Scientist: The target is glutamine amidotransferase Rv2859c from Peptoniphilus, possibly just one domain of it, and the binder is a nanobody, numbered sequentially along its chain.

Target sequence: MKPIIGISVNSLRDISQNDVGQIGVEGQDWQLIAADYIRAVERNGGIPILIPNIKTIEDMRTVLDKIDGLLLSGGHDVNPRTYNERNSGKAGKFDNLRDHEEIFMTEYALEKDIPFLGICRGLQILNVTLGGSIHQDLPSAGFPAHSMSNSLRNEPSHELKVLEDTPLFDIFKREEIWTNSYHHQGINELGKGLKKAALSEEGLVEAVYLDDKKFALAVQWHPEMMYDDKEMNMIFEKFIDACK

Starting nanobody: EVQLLESGGGLVQPGGSLRLSCAASGRTLSDYALGWFRQAPGKGREFVATIRPFAITTYYGDSVKGRFTISRDNSKNTAYLQMNSLRAEDTAVYYCAADEYFPDDFSDEDEWEYWGQGTQVTVSS

The two are predicted to dock like this:
Amino acid sequence: MKPIIGISVNSLRDISQNDVGQIGVEGQDWQLIAADYIRAVERNGGIPILIPNIKTIEDMRTVLDKIDGLLLSGGHDVNPRTYNERNSGKAGKFDNLRDHEEIFMTEYALEKDIPFLGICRGLQILNVTLGGSIHQDLPSAGFPAHSMSNSLRNEPSHELKVLEDTPLFDIFKREEIWTNSYHHQGINELGKGLKKAALSEEGLVEAVYLDDKKFALAVQWHPEMMYDDKEMNMIFEKFIDACK
Amino acid sequence: EVQLLESGGGLVQPGGSLRLSCAASGRTLSDYALGWFRQAPGKGREFVATIRPFAITTYYGDSVKGRFTISRDNSKNTAYLQMNSLRAEDTAVYYCAADEYFPDDFSDEDEWEYWGQGTQVTVSS
Repeated sequence: MKPIIGISVNSLRDISQNDVGQIGVEGQDWQLIAADYIRAVERNGGIPILIPNIKTIEDMRTVLDKIDGLLLSGGHDVNPRTYNERNSGKAGKFDNLRDHEEIFMTEYALEKDIPFLGICRGLQILNVTLGGSIHQDLPSAGFPAHSMSNSLRNEPSHELKVLEDTPLFDIFKREEIWTNSYHHQGINELGKGLKKAALSEEGLVEAVYLDDKKFALAVQWHPEMMYDDKEMNMIFEKFIDACK
Repeated sequence: EVQLLESGGGLVQPGGSLRLSCAASGRTLSDYALGWFRQAPGKGREFVATIRPFAITTYYGDSVKGRFTISRDNSKNTAYLQMNSLRAEDTAVYYCAADEYFPDDFSDEDEWEYWGQGTQVTVSS
């Protein structure tokens, strides 16, 4: 039986019809996700289900009791209030409800040892859930830009160092990989228990994991967009295998 | 609906400690967001602390961070606020709050539906 993988979604408010392909009505709210996440789960042996923004804590818990694995998708910047910092003025848009829901989803998944994969924002949510912090704007913190549109979304644009003796090294079997990069924030202080799995050339943490769980891995890049890369798909394959 | 009853308030000297309790009845707290607010005389309610159901994530108001610790014991259907290094400015009625929805802004008192009657904390030499 294929495992059911719950995928978190974005909430977009007051959206122009032009921004959603002329469907709905002007100014309508939407909950949506890039199809890349759905396809990545499907092609790697999971059954994707979208987890909408569910306001009631009891109902969210009920949904989480019915999935075999949790995939936190990318999206808006995490509000600095969730890691006890003031807004620097450099962060992009926030989604406070999504922040609180995903922190709860993460807490629950870790407590119940539900396999967890976090992508981009999902890495940052995992980190802040465990008490870590985020560089609110990488250029302002002295890092190079990490939002790289130099290639197609499925093609790499920068190099990362994969650390030995980590789950990522078990997948890639080498210290140097190339990934896409579409983020202006990154991990500052690591949350409790998180271990580094990959670093950028300048030392920014690009992947983390927990070694006391069946599977808990998060990456700062977008492997779901790299649909034709066999090794990037192995990230999803390993995640889904842990859900069986 | 959940009903909340605070206890543990009292008179304490500056630098002292108190532990507040919030006992819930009617519903289990495991499906609720929990928070503590306080109200000094002549002022509005001020956010103090919040804790999520599984006790991993807590948030504190700036004026109490590092001195206060929120916790919950779901088996006893009770939330706690440990207050250390108390100051005169901490004198207030302390309220436990709960809500069945994820708060959009947990520091906004209007996001919380259920409230206890409050317990007085007085910090005085």

What does the site look like?

Colleague: It is mostly helical, with some loops. The target's I57, I103 and F104 offer hydrophobic surface among polar and charged residues such as K55, E58, R61, R81, H100 and E107. All structures and binding outcomes here are computed predictions, with no measurements behind them.

Scientist: After R52N in the binder's CDR2, does binding go down?

Colleague: No, predicted binding goes up. The arginine hydrogen-bonds to the target's H100 and lies against H100, I103 and E107. The shorter asparagine hydrogen-bonds to E107, while the backbone of the binder's P103 gains a bond to H100. A compact polar group seems to fit better, and N52 is carried forward.

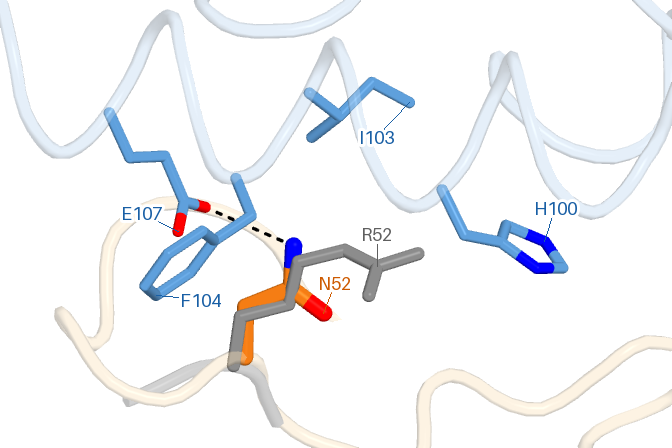
R52N near the target's H100, I103, F104 and E107, with the old side chain gray, the new one orange and target residues blue. Here and below, any dashes link polar atoms that lie close in one sampled model; only those that persist from model to model count as bonds in the text.

Scientist: Does T57E in CDR2 give the target a stronger partner than the best design so far?

Colleague: No, a far weaker one is predicted. The threonine touches the target's I103 and hydrogen-bonds to E107 through both backbone and side chain. The mutant has no reliable pose, plausibly because glutamate brings negative charge close to E107. T57 stays.

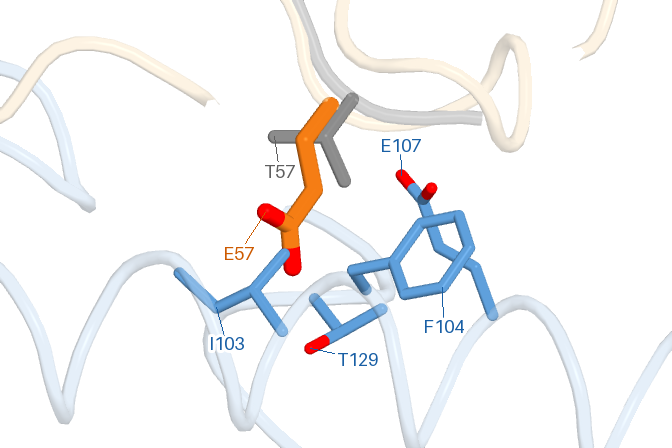
T57E laid onto the earlier design's pose, with the target's I103, F104, E107 and T129.

Scientist: What do S30T and D31K in CDR1, with F102I and D104I in CDR3, do to the strength of the complex?

Colleague: They weaken it greatly in the prediction, leaving no dependable pose. Beforehand, S30 has no lasting contact and D104 only grazes the target, but D31 forms a salt bridge with the target's R61, and F102 is extensively engaged. Reversing that charge or losing that ring could hurt, though the four edits can't be separated. None is kept.

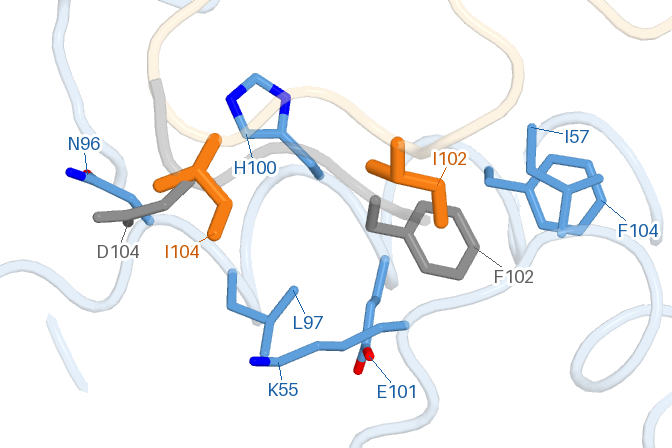
F102I and D104I with the target's K55, I57, N96, L97, H100, E101 and F104.

Scientist: Judge the F102N mutant: does binding drop?

Colleague: Yes, predicted binding drops sharply. The phenylalanine nestles among the target's K55, T56, I57, M60, E101 and F104, and its backbone hydrogen-bonds to that of K55. With asparagine, no convincing pose emerges. A small polar side chain probably can't fill this partly hydrophobic space, so F102 remains.

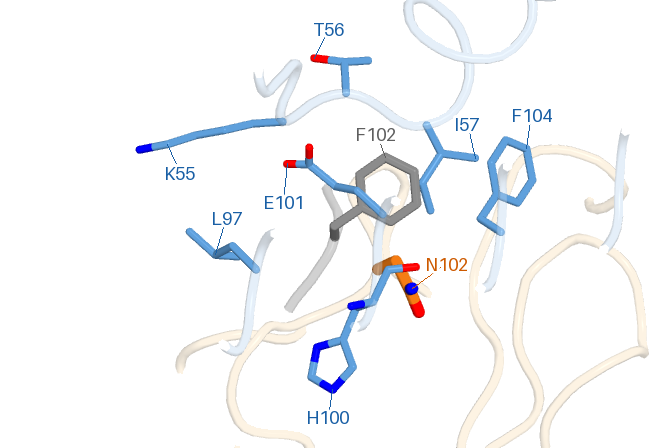
F102N laid onto the earlier design's pose, with the target's K55, T56, I57, L97, H100, E101 and F104.

Scientist: What do D31E, Y32T, I56M and S107Y, spread over all three CDRs, do to the binder's affinity?

Colleague: They lower predicted affinity steeply, and the binder can't be placed with confidence. Before the edits, D31 pairs with the target's R61, Y32 brushes I57, I56 rests on E107 and T129, and S107 hydrogen-bonds to R81. Altered reach or bulk might disturb these contacts, but no single edit can be blamed, and all are dropped.

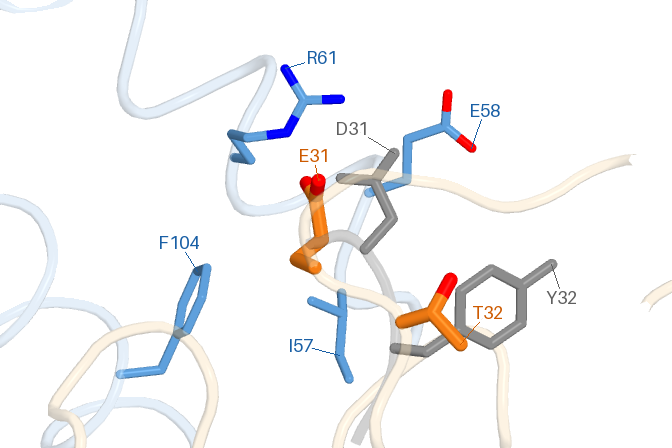
D31E and Y32T laid onto the earlier design's pose, with the target's I57, E58, R61 and F104.

Scientist: After I56S in CDR2, does binding go down?

Colleague: No, it stays about level in the prediction. Isoleucine's packing against the target's E107 and T129 gives way to backbone and side-chain hydrogen bonds with E107. The binder's Y59 also reaches the target's R81, and F102 reaches H100. Gains and losses may cancel here, and I56 stays.

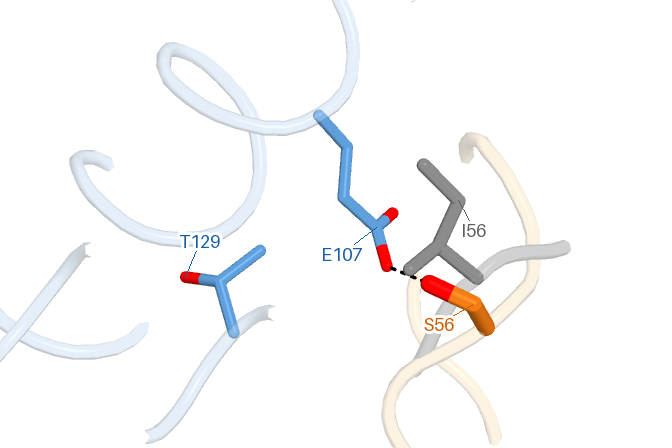
I56S with the target's E107 and T129.

Scientist: Does S30R in CDR1 give the target a stronger partner?

Colleague: Yes, a stronger partner is predicted. Serine has no steady contact, whereas arginine lies against the target's R61. The binder's D31 also gains packing on R61, and P103 on H100. The added contact may outweigh the repulsion between arginines, perhaps eased by the acidic D31. R30 is kept.

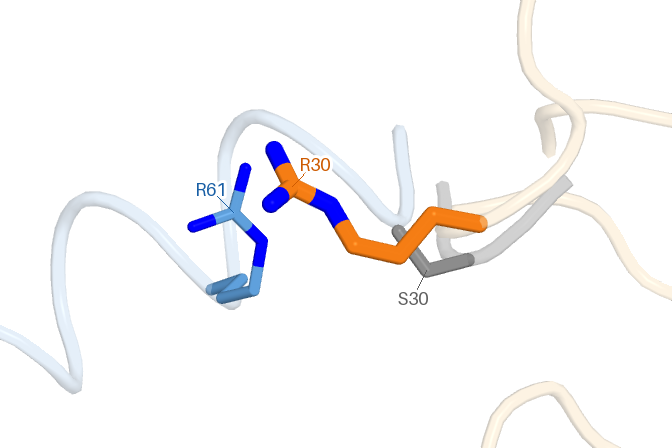
S30R with the target's R61.

Scientist: With R30 in place, what does I56S do to the strength of the complex?

Colleague: It weakens the modelled complex greatly. Isoleucine leans on the target's E107, and the serine mutant has no trustworthy pose. The contacts don't explain why the same edit was neutral before, so its effect may depend on the rest of the binder. It is not adopted.

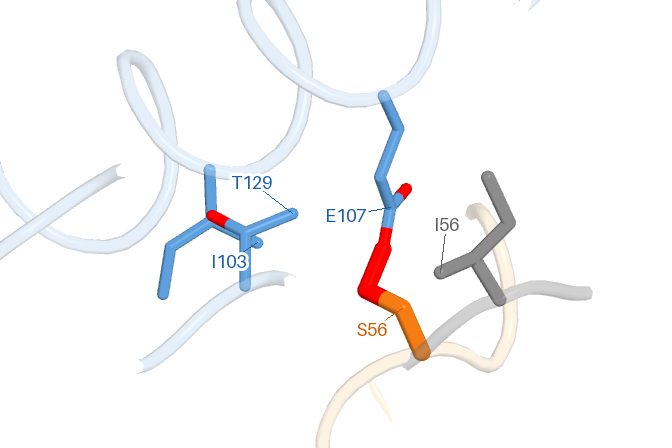
I56S with the target's I103, E107 and T129.

Scientist: Judge the mutant combining A33I in CDR1 with I56S and T57L: does binding drop?

Colleague: No, predicted binding climbs. I33 packs against the target's I57, which alanine hardly reaches. S56 hydrogen-bonds to E107, while L57 gives up threonine's bonds to E107 and settles against T82. Elsewhere, the binder's Y59 moves from T82 to R81 and hydrogen-bonds to H100, and R27 gains a salt bridge with E58, while D105 loses one with R81. Serine may be taking over threonine's role, but the credit belongs to the set, and all three edits are kept.

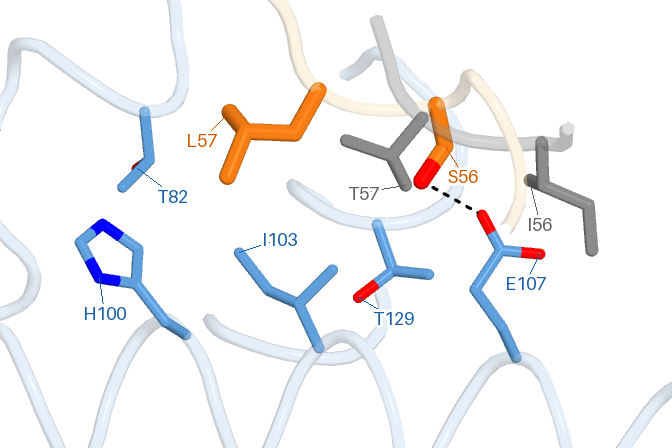
T57L and I56S with the target's T82, H100, I103, E107 and T129.

Scientist: What does Y101E in CDR3 do to affinity?

Colleague: Nothing meaningful; predicted affinity holds steady. Tyrosine touches the target's K55 and T56, while glutamate touches only K55 and forms no salt bridge. The ring appears dispensable, but the best design so far is unchanged.

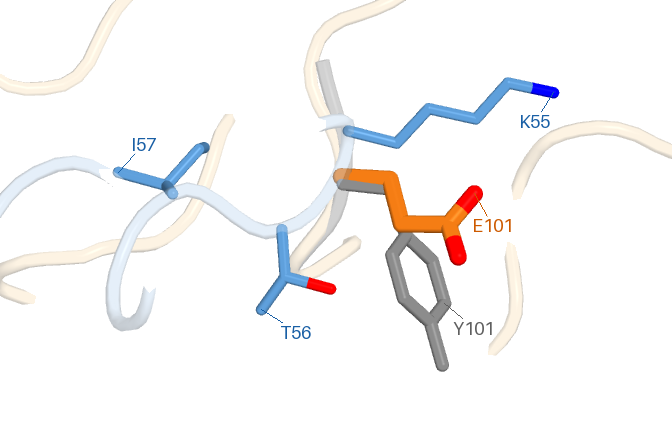
Y101E with the target's K55, T56 and I57.

Scientist: After A55G in CDR2, with Y101E, P103L and F106M in CDR3, does binding go down?

Colleague: No, it is predicted to go up. Neither alanine nor glycine at binder position 55 makes steady contact, and the new E101 again touches only the target's K55. L103 keeps proline's backbone bond to the target's H100, M106 packs against H100 as phenylalanine does, and I33 loses its contact with I57. These contacts don't account for the gain, and only Y101E has been seen alone. All four are carried forward.

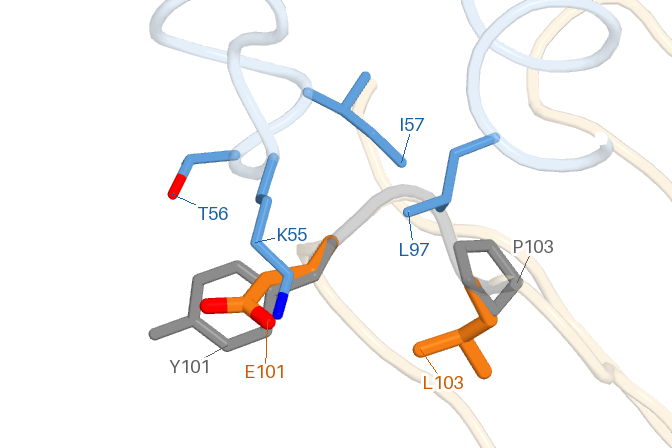
Y101E and P103L with the target's K55, T56, I57 and L97.

Scientist: Does Y59E in CDR2 give the target a stronger partner?

Colleague: No, an equivalent one is predicted. Tyrosine lies against the target's R81 and H100 and hydrogen-bonds to H100. Glutamate instead forms a salt bridge with R81, as does the binder's D105. Charge pairing seems to offset the lost ring contacts, and Y59 stays.

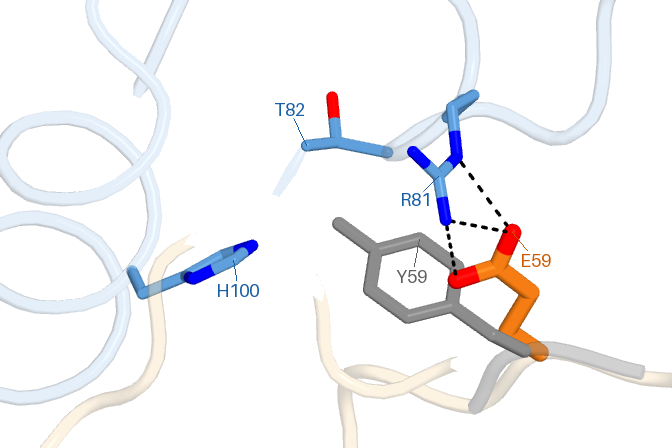
Y59E with the target's R81, T82 and H100.

Scientist: What does S56D in CDR2 do to the strength of the complex?

Colleague: It weakens the predicted complex substantially. Serine's hydrogen bond to the target's E107 is replaced by two negative charges close together, which likely repel. The binder's Y59 also loses its packing on H100, although I33 regains contact with I57. S56 is retained.

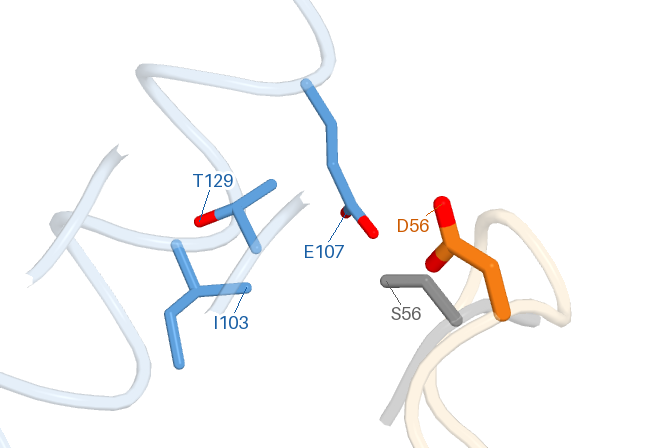
S56D with the target's I103, E107 and T129.

Scientist: Judge the M106Q mutant in CDR3: does binding drop?

Colleague: No, it holds steady in the prediction. Methionine packs against the target's H100, and the similarly sized glutamine hydrogen-bonds to it. Histidine can accept either kind of contact, which may explain the tie. M106 stays.

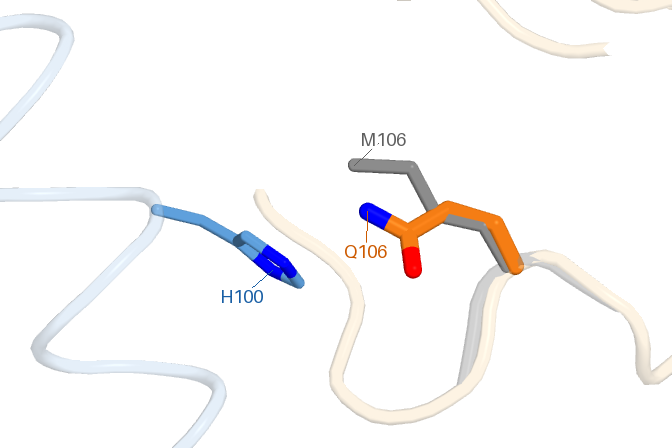
M106Q with the target's H100.

Scientist: Which design is best overall?

Colleague: The one carrying S30R, A33I, R52N, A55G, I56S, T57L, Y101E, P103L and F106M. Its interface is confidently modelled, and it is predicted to bind far better than the starting nanobody.

Its sequence: EVQLLESGGGLVQPGGSLRLSCAASGRTLRDYILGWFRQAPGKGREFVATINPFGSLTYYGDSVKGRFTISRDNSKNTAYLQMNSLRAEDTAVYYCAADEEFLDDMSDEDEWEYWGQGTQVTVSS

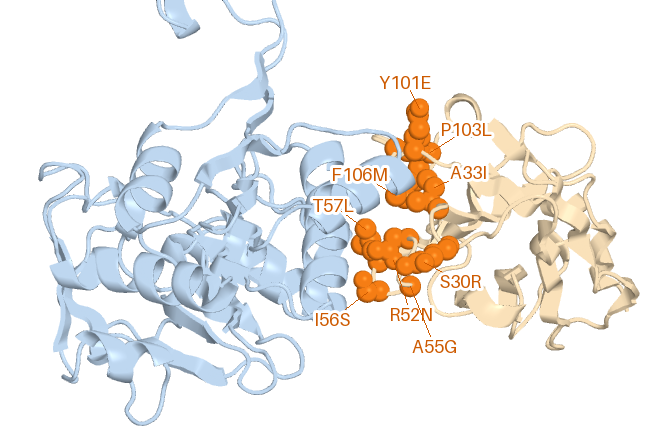
The whole final complex, target pale blue and binder pale orange, with side chains that differ from the start as orange spheres.

Scientist: So what does this target want from a binder?

Colleague: The predictions favor an aromatic anchor at binder position 102, against the target's I57, M60 and F104, with backbone bonds from the binder's F102 to K55 and E100 to I57. The binder's P53 and F54 also cover the target's F104.

Near the target's E107, they favor small, neutral hydrogen-bond donors such as N52 and S56, though the serine gives a gain only alongside I33 and L57. Near its R61, they favor the long R30 beside the acidic D31. Binder positions 59 and 101 accept tyrosine or glutamate, and 106 accepts hydrophobic or polar contact with H100.

The edits to avoid, by these predictions, are acidic side chains at binder positions 56 and 57, beside the target's E107, and a small polar replacement for F102.